A tryptophan, its broad ring set on a helix among charged neighbours, distinguishes the binding site on a zinc-finger-containing protein from Luteimonas. This protein, possibly represented here by a single domain, is the target of a 68-residue minibinder. All structures and binding outcomes that follow are computed predictions, and none has been measured.

Target sequence: MRLRRRRRPVRTRRERERAIPRVACPYCCRPAALLHSQSRGYPYPANWGPAWKCATCDACIRCYAGSERPLGSLANAETREWRRRAHAALDAFWRDGGMSRSAAYRWMAKAMGLTKAEAHIGRMDPEACRQLIELIGRRER

Starting binder sequence: MKRKKFELEFDEKQDAYYDFLVEELGLSEEDADKILRRLSDNLNESILFDEKGNERTMEEIFEALLSQ

Modelled complex:
């Protein structure tokens, strides 16, 4: 496979330093804390990288690898479990099936009435995940 | 059957892998899909984690995958 590399314009040091996201807990609206694996209250296995965690709510989210950018919105335990279920259901279309991943995500966006930018499981609440799983079940019948 | 650590990591991180390929590397959707399928087909512990068990960066993951 041939990878075509394209470099984005280099951001200034000031822009890179200011690009750290401000992350709020969706449940209490307070700022989340950025934790590393040695931090008190770090909620993941060791060496799983930085995470954003609400100090008072059961809500956290991991970051992009090598980054402090959150993968999505902070999620409590219920939301994290629903997101795992939603991923398992959707990924069967492209990992085990003949569909490309982009086609599976376009189908999801259309089925749920979302834009491409909105169609991320990491931003879904339990109700959205439940709806997605139900829509997938109807399609497979 | 128990899910291995690297399988859970891939499941959780795949949106971020796609975004990196498209947004940071500037690849087409078609090329990003092919690379993600390649990652999925060749998934193992050493692709996602270094020998000390630390999570690799996005750059490290795709450099390792494509150097094979």
């Amino acid at each position: 496979m041939r990878l075509r590399r394209r470099r984005r314009p280099v951001r200034t040091r000031r822009e890179r330093e200011r690009a750290i996201p401000r992350v709020a807990c969706p449940y209490c609206c307070r700022p989340a804390a950025l934790l590393h694996s040695q931090s008190r209250g770090y909620p993941y296995p060791a060496n799983w990288g930085p995470a954003w965690k609400c100090a008072t709510c059961d809500a956290c989210i991991r970051c992009y690898a090598g980054s402090e950018r959150p993968l999505g919105s902070l999620a409590n335990a219920e939301t994290r479990e629903w997101r795992r279920r939603a991923h398992a259901a959707l990924d069967a279309f492209w990992r085990d099936g003949g569909m490309s991943r982009s086609a599976a995500y376009r189908w999801m966006a259309k089925a749920m009435g979302l834009t491409k930018a909105e169609a991320h499981i990491g931003r879904m609440d339990p109700e959205a995940c439940r709806q997605l799983i139900e829509l997938i079940g109807r399609r497979e019948r | 059957m128990k899910r291995k650590k690297f399988e859970l990591e891939f499941d959780e991180k795949q949106d971020a892998y796609y975004d990196f390929l498209v947004e940071e590397l500037g690849l087409s959707e078609e090329d990003a899909d092919k690379i993600l399928r390649r990652l999925s087909d060749n998934l193992n512990e050493s692709i996602l984690f270094d020998e000390k068990g630390n999570e690799r960066t996005m750059e490290e993951i795709f450099e390792a995958l494509l150097s094979q």

The binder's first helix runs past the target's Arg62, Tyr64, His87 and Tyr105. Its second helix meets the target's Ser102 and that tryptophan, Trp94, and a binder loop lies beside the target's Asn47 and Ala65. Each trial modifies the running best, initially the starting design. Replaced residues always belong to the binder, and their contact partners to the target.

## Trial 1: position 18

With tryptophan in place of Tyr18, the variant is predicted to keep the affinity of the running best. The tyrosine, on the first helix, rests against Arg101 and hydrogen-bonds to Ser102. Tryptophan gives up the bond but lies against both residues, so its wider ring may compensate. Tyr18 is retained.

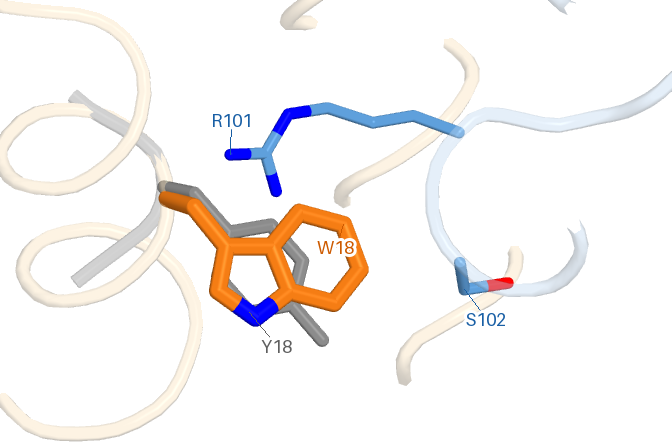
Tryptophan in place of Tyr18 beside the target's Arg101 and Ser102, with the old side chain gray, the new one orange and target residues blue. Here and below, any dashes link polar atoms that lie close in one sampled model; the text follows the consensus of the predictions, so the two can differ.

## Trial 2: positions 14, 19 and 55

With alanine in place of Gln14, glutamate in place of Asp19 and methionine in place of Glu55, predicted binding goes down sharply. On the first helix, alanine forfeits the glutamine's hydrogen bonds to Asp91 and Arg101, while Glu19 keeps a bond to Tyr64 and adds a salt bridge to Arg69. In the loop, methionine trades contacts with Asn47, Arg62 and Ala65 for one with Trp48. This trial cannot apportion the loss, and all three replacements are dropped.

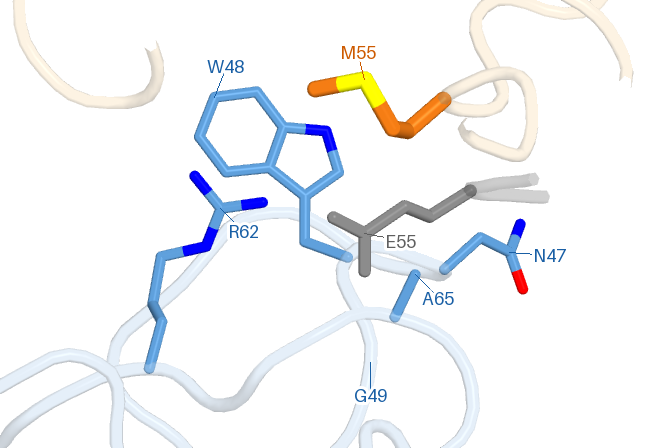
Methionine in place of Glu55, with the target's Asn47, Trp48, Arg62 and Ala65.

## Trial 3: positions 14 and 33

With leucine in place of Gln14 and valine in place of Asp33, modelled affinity probably sinks far below the running best. Both original residues form hydrogen bonds, Asp33 reaching from the second helix to the side chain and backbone of Ser102. Hydrocarbon side chains cannot do this, but the variant has no reliable placement on the target, so the cause stays uncertain. Neither replacement is kept.

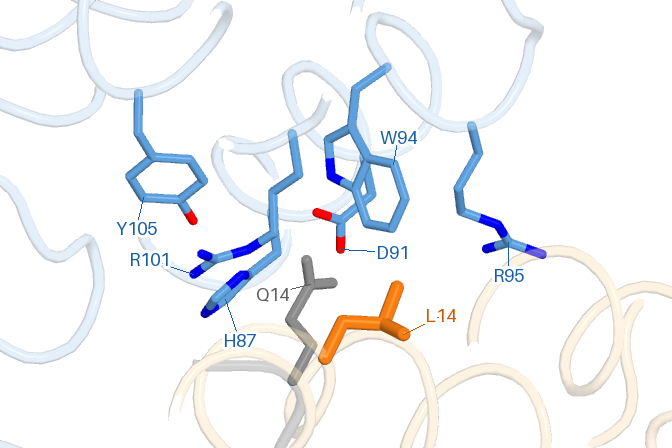
Leucine in place of Gln14, near the target's His87, Asp91 and Arg101.

## Trial 4: position 14

With alanine in place of Gln14 alone, the variant is expected to hold its affinity. Alanine only grazes Asp91 and Arg101, so the glutamine's hydrogen bonds appear dispensable. The loss in trial 2 therefore probably involves the other replacements, separately or in combination. Gln14 stays.

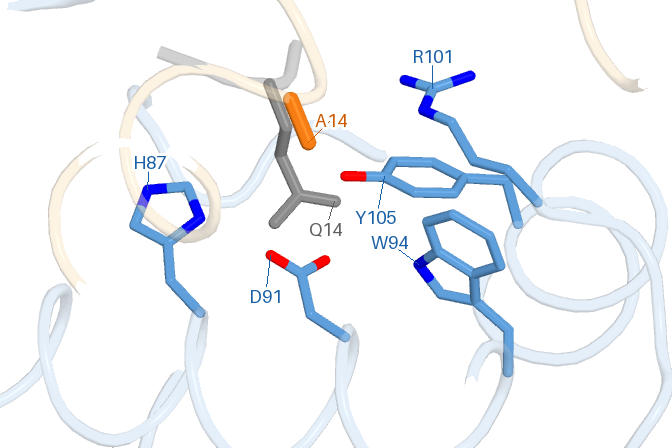
Alanine in place of Gln14, near the target's His87, Asp91 and Arg101.

## Trial 5: position 15

With glutamate in place of Asp15, predicted binding goes up. The aspartate, on the first helix, forms a salt bridge with Arg101 and a hydrogen bond with Tyr105. Glutamate leaves Arg101, keeps Tyr105, settles against His87, and hydrogen-bonds to His120 and the backbone of Ile121 and Gly122. Its extra methylene seems to bring the carboxylate within reach of a loop whose backbone amides suit a negative charge. This variant becomes the running best.

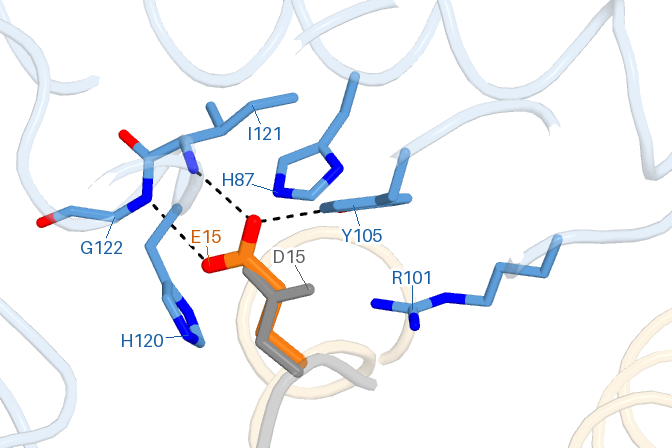
Glutamate in place of Asp15, with the target's Arg101, Tyr105, His120, Ile121 and Gly122.

## Trial 6: positions 15 and 49

With valine in place of Glu15 and isoleucine in place of Phe49, computed affinity probably falls well below the running best. Valine cannot accept the glutamate's hydrogen bonds, and isoleucine removes the ring that the binder's loop lays against Trp48. No dependable bound arrangement emerges. Losing the carboxylate is a plausible cause, although position 49 may contribute, and both replacements are discarded.

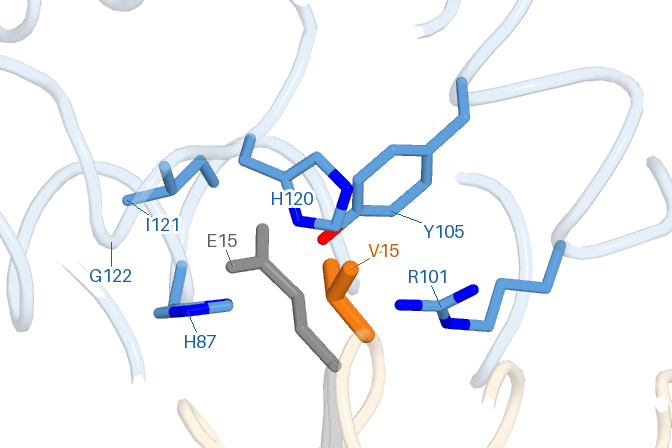
Valine in place of Glu15, laid onto the earlier design's pose near the target's Tyr105, His120, Ile121 and Gly122.

## Trial 7: position 14

With arginine in place of Gln14, the variant is predicted to lose much of its affinity. Arginine gains a salt bridge to Asp91 and a hydrogen bond to the His87 backbone, but the bond to Arg101 goes, and the binder's Phe10 leaves Trp94 and Arg95. Since alanine is tolerated, the likely problem is added bulk or positive charge near Arg101. The running best is unchanged.

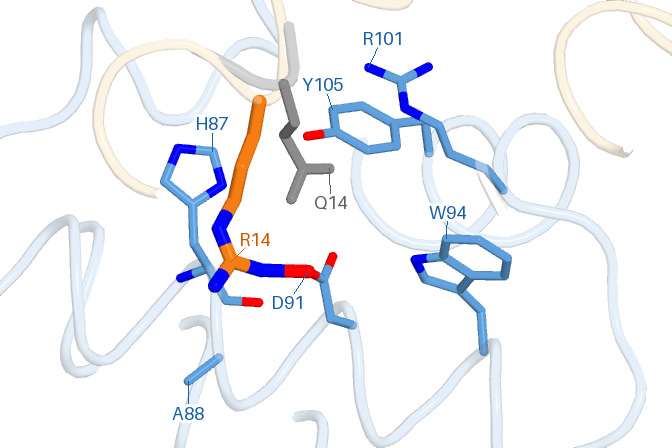
Arginine in place of Gln14, with the target's His87, Asp91, Trp94 and Arg101.

## Trial 8: positions 9 and 15

With aspartate in place of both Glu9 and Glu15, predicted binding goes down. Asp9, on the first helix, preserves the salt bridge to Arg62 and also touches Trp48. Asp15 regains Arg101 and still bonds to Tyr105 and His120, but misses the backbone of Ile121 and Gly122. This agrees with the importance of reach inferred from trial 5, though position 9 may share the cost. Both glutamates remain.

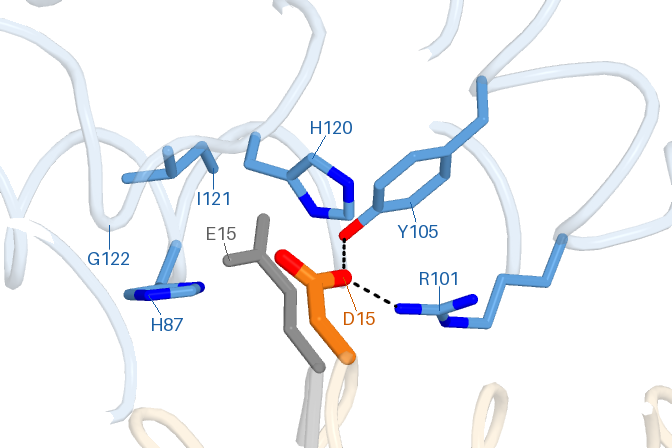
Aspartate in place of Glu15, with the target's Arg101, Tyr105, His120, Ile121 and Gly122.

## Trial 9: position 54

With arginine in place of Asn54, modelled affinity probably stays level with the running best. Either side chain rests on Asn47 from the binder's loop, so the added charge finds no new partner. The replacement is not carried forward.

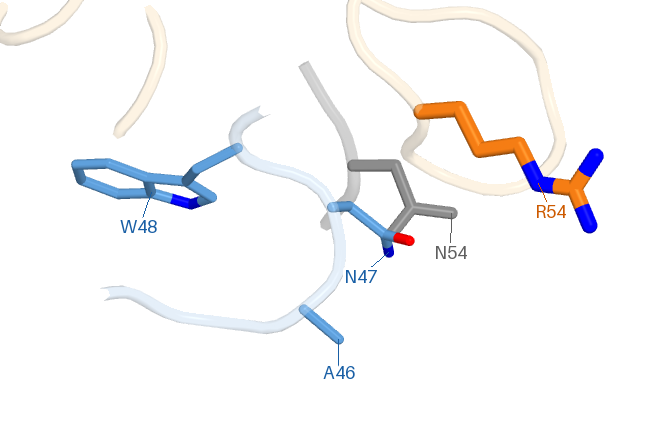
Arginine in place of Asn54, beside the target's Asn47 and Trp48.

## Trial 10: position 62

With histidine in place of Phe62, the variant is expected to lose affinity by a wide margin. The phenylalanine, on the third helix, lies against Leu3, whereas histidine has no lasting target contact. The binder's distant Phe10 and Lys13 also lose contacts, which suggests that the more polar ring may disturb the binder's own packing. Phe62 is kept.

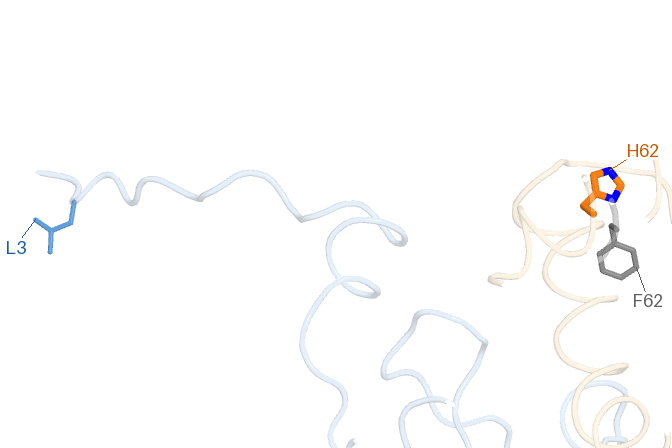
Histidine in place of Phe62, with the target's Leu3.

## Trial 11: positions 37 and 59

With isoleucine in place of Arg37 and arginine in place of Glu59, predicted binding goes up. On the second helix, Arg37 hydrogen-bonds to the backbone of Trp94 and Met99, whereas isoleucine packs against Trp94. On the third, position 59 loses a salt bridge to Arg5 and keeps no regular partner. Nonpolar contact with the tryptophan is an attractive explanation, but neither replacement is tested alone. Both enter the running best.

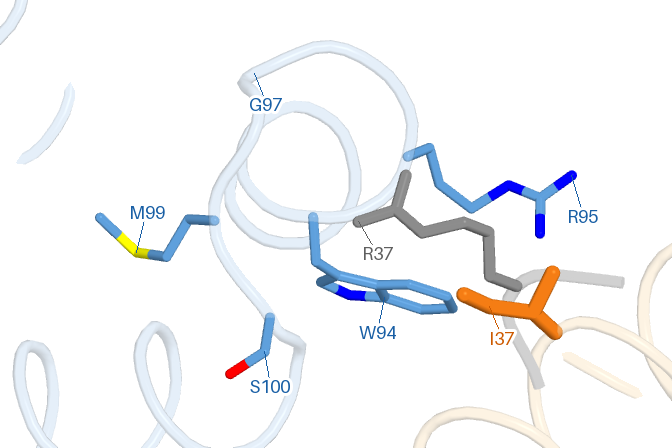
Isoleucine in place of Arg37, with the target's Trp94, Arg95 and Met99.

## Trial 12: positions 36 and 55

With tyrosine in place of Leu36 and valine in place of Glu55, computed affinity probably matches the running best. Tyrosine, on the second helix, keeps the leucine's contact with Arg101 and adds Trp94. Valine stays on Ala65, loses a hydrogen bond to the Gly66 backbone, and gains contacts with Asn47 and Trp48. The two may be individually neutral or may offset each other, and neither is adopted.

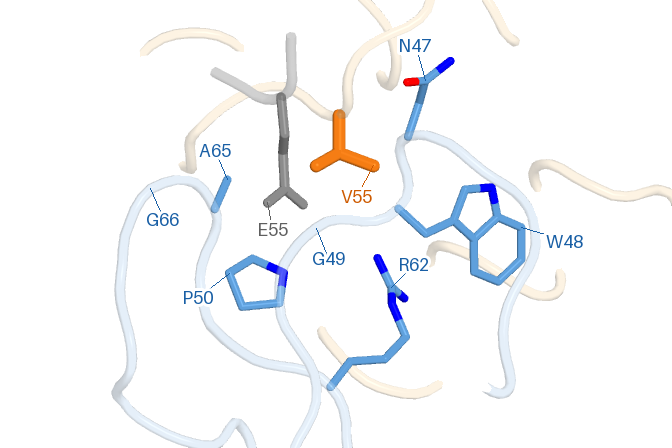
Valine in place of Glu55, with the target's Asn47, Trp48, Ala65 and Gly66.

## Trial 13: positions 9, 14 and 22

With valine in place of Glu9, isoleucine in place of Gln14 and threonine in place of Val22, the variant is predicted to lose affinity heavily. Val9 exchanges the Arg62 salt bridge for contact with Trp48, and Ile14 leaves His87, Asp91 and Arg101 for Trp94. Position 22 has no stable partner before or after. The lost charge pair or the branched side chain at 14 could be responsible, and all three replacements are set aside.

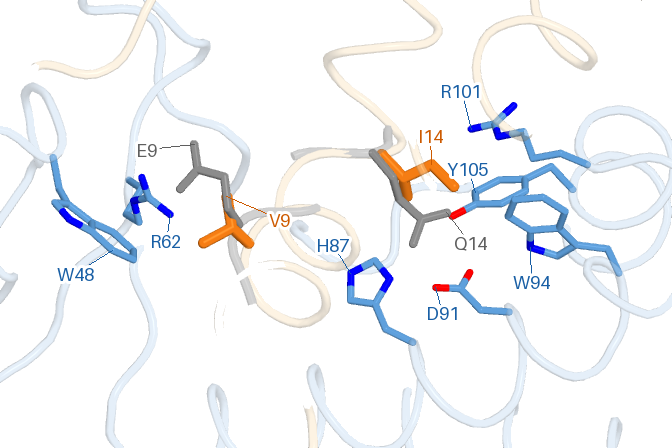
Isoleucine in place of Gln14 and valine in place of Glu9, with the target's Trp48, Arg62, His87, Asp91, Trp94 and Arg101.

## Trial 14: position 19

With glutamate in place of Asp19 alone, predicted binding goes down. The aspartate now only brushes Tyr64 and His120, while glutamate bonds to Tyr64 and forms a salt bridge with Arg69. However, the binder's Glu15 loses its contacts with His87 and the Gly122 backbone. The new interactions may draw the helix away from a more valuable position, and this replacement could also have contributed to the loss in trial 2. Asp19 stays.

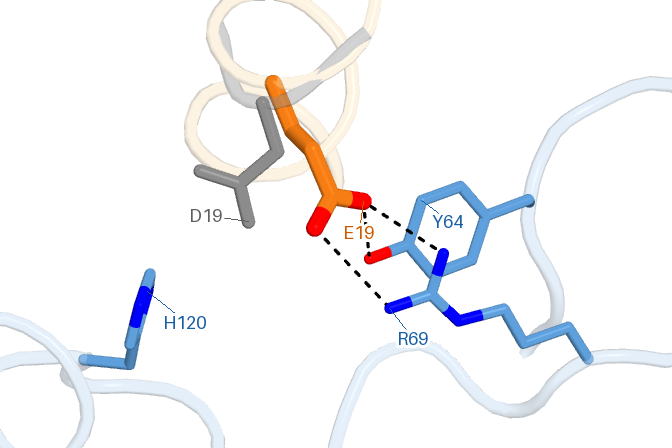
Glutamate in place of Asp19, with the target's Tyr64, Arg69 and His120.

## Trial 15: positions 8 and 14

With phenylalanine in place of Leu8 and tyrosine in place of Gln14, modelled affinity probably drops far below the running best. Leu8, on the first helix, scarcely reaches Arg84, while Gln14 sits among His87, Asp91 and Arg101. The variant cannot be placed with any certainty, so its contacts offer no explanation. Crowding at 14 would fit the earlier trials, but Phe8 cannot be excluded. Neither is retained.

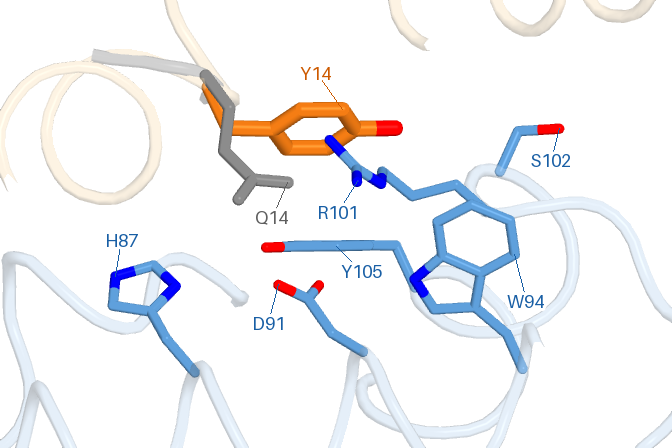
Tyrosine in place of Gln14, near the target's His87, Asp91, Trp94 and Arg101.

## Trial 16: positions 12, 40 and 54

With arginine in place of each of Glu12, Ser40 and Asn54, the variant is predicted to gain affinity. On the first helix, Arg12 gives up a salt bridge to Arg62 and lies against Tyr44, whose ring can suit a guanidinium group. On the second, Arg40 loses the serine's hydrogen bond to Arg95. Position 54 has no persistent partner in either form.

Arg12 and Arg40 both end up near like charges, so the local contacts explain the gain poorly. The binder's Lys5 and Phe6 newly pack against the target's Trp48, suggesting a favorable shift of the first helix. No single replacement can be credited, and all three are carried forward.

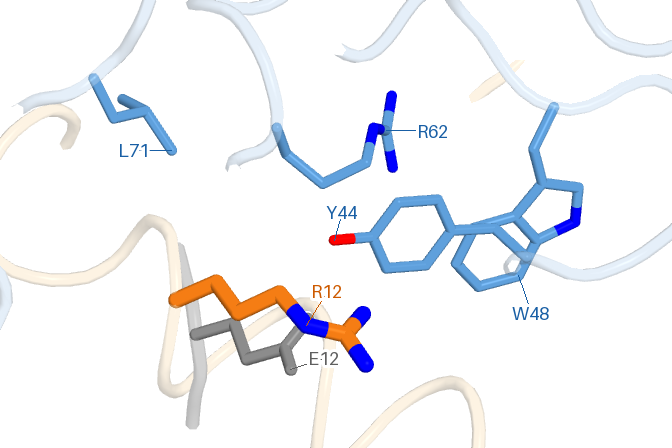
Arginine in place of Glu12, with the target's Tyr44, Trp48 and Arg62.

## The final design

The variant from trial 16 is the overall best, with a confidently modelled interface and predicted binding far stronger than at the start. It carries Arg12, Glu15, Ile37, Arg40, Arg54 and Arg59.

Final binder sequence: MKRKKFELEFDRKQEAYYDFLVEELGLSEEDADKILIRLRDNLNESILFDEKGRERTMREIFEALLSQ

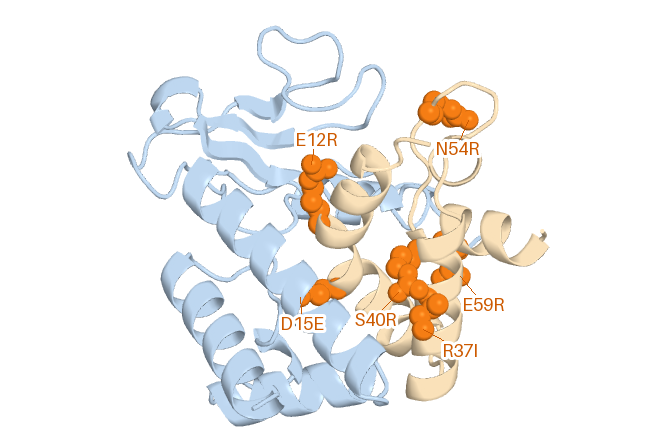
The final complex, with the target pale blue, the binder pale orange and side chains that differ from the start as orange spheres.

## What the target asks of a binder

The predictions most clearly favor glutamate at binder position 15, long enough to bond to the target's Tyr105 and the backbone of Ile121 and Gly122. Nearby, they favor glutamine or alanine at 14 and the shorter aspartate at 19. At 62 they prefer phenylalanine to histidine, and at 18 they accept either tyrosine or tryptophan against the target's Arg101.

Other preferences rest on combined replacements and are less certain. These include a nonpolar residue at 37 against the target's Trp94, an acid at 9 facing its Arg62, and a hydrogen-bonding residue at 33 for its Ser102. The binder's Lys5, Phe6 and Phe49 cover the target's Trp48 in the final model, and arginines at 12, 40 and 54 are favored only as a set.

The predictions argue against shortening or removing the acid at 15, and against arginine at 14, where bulky nonpolar or aromatic residues are also suspect. They give no support to adding salt bridges for their own sake, since those gained at 14 and 19 come with lost contacts elsewhere and weaker predicted binding.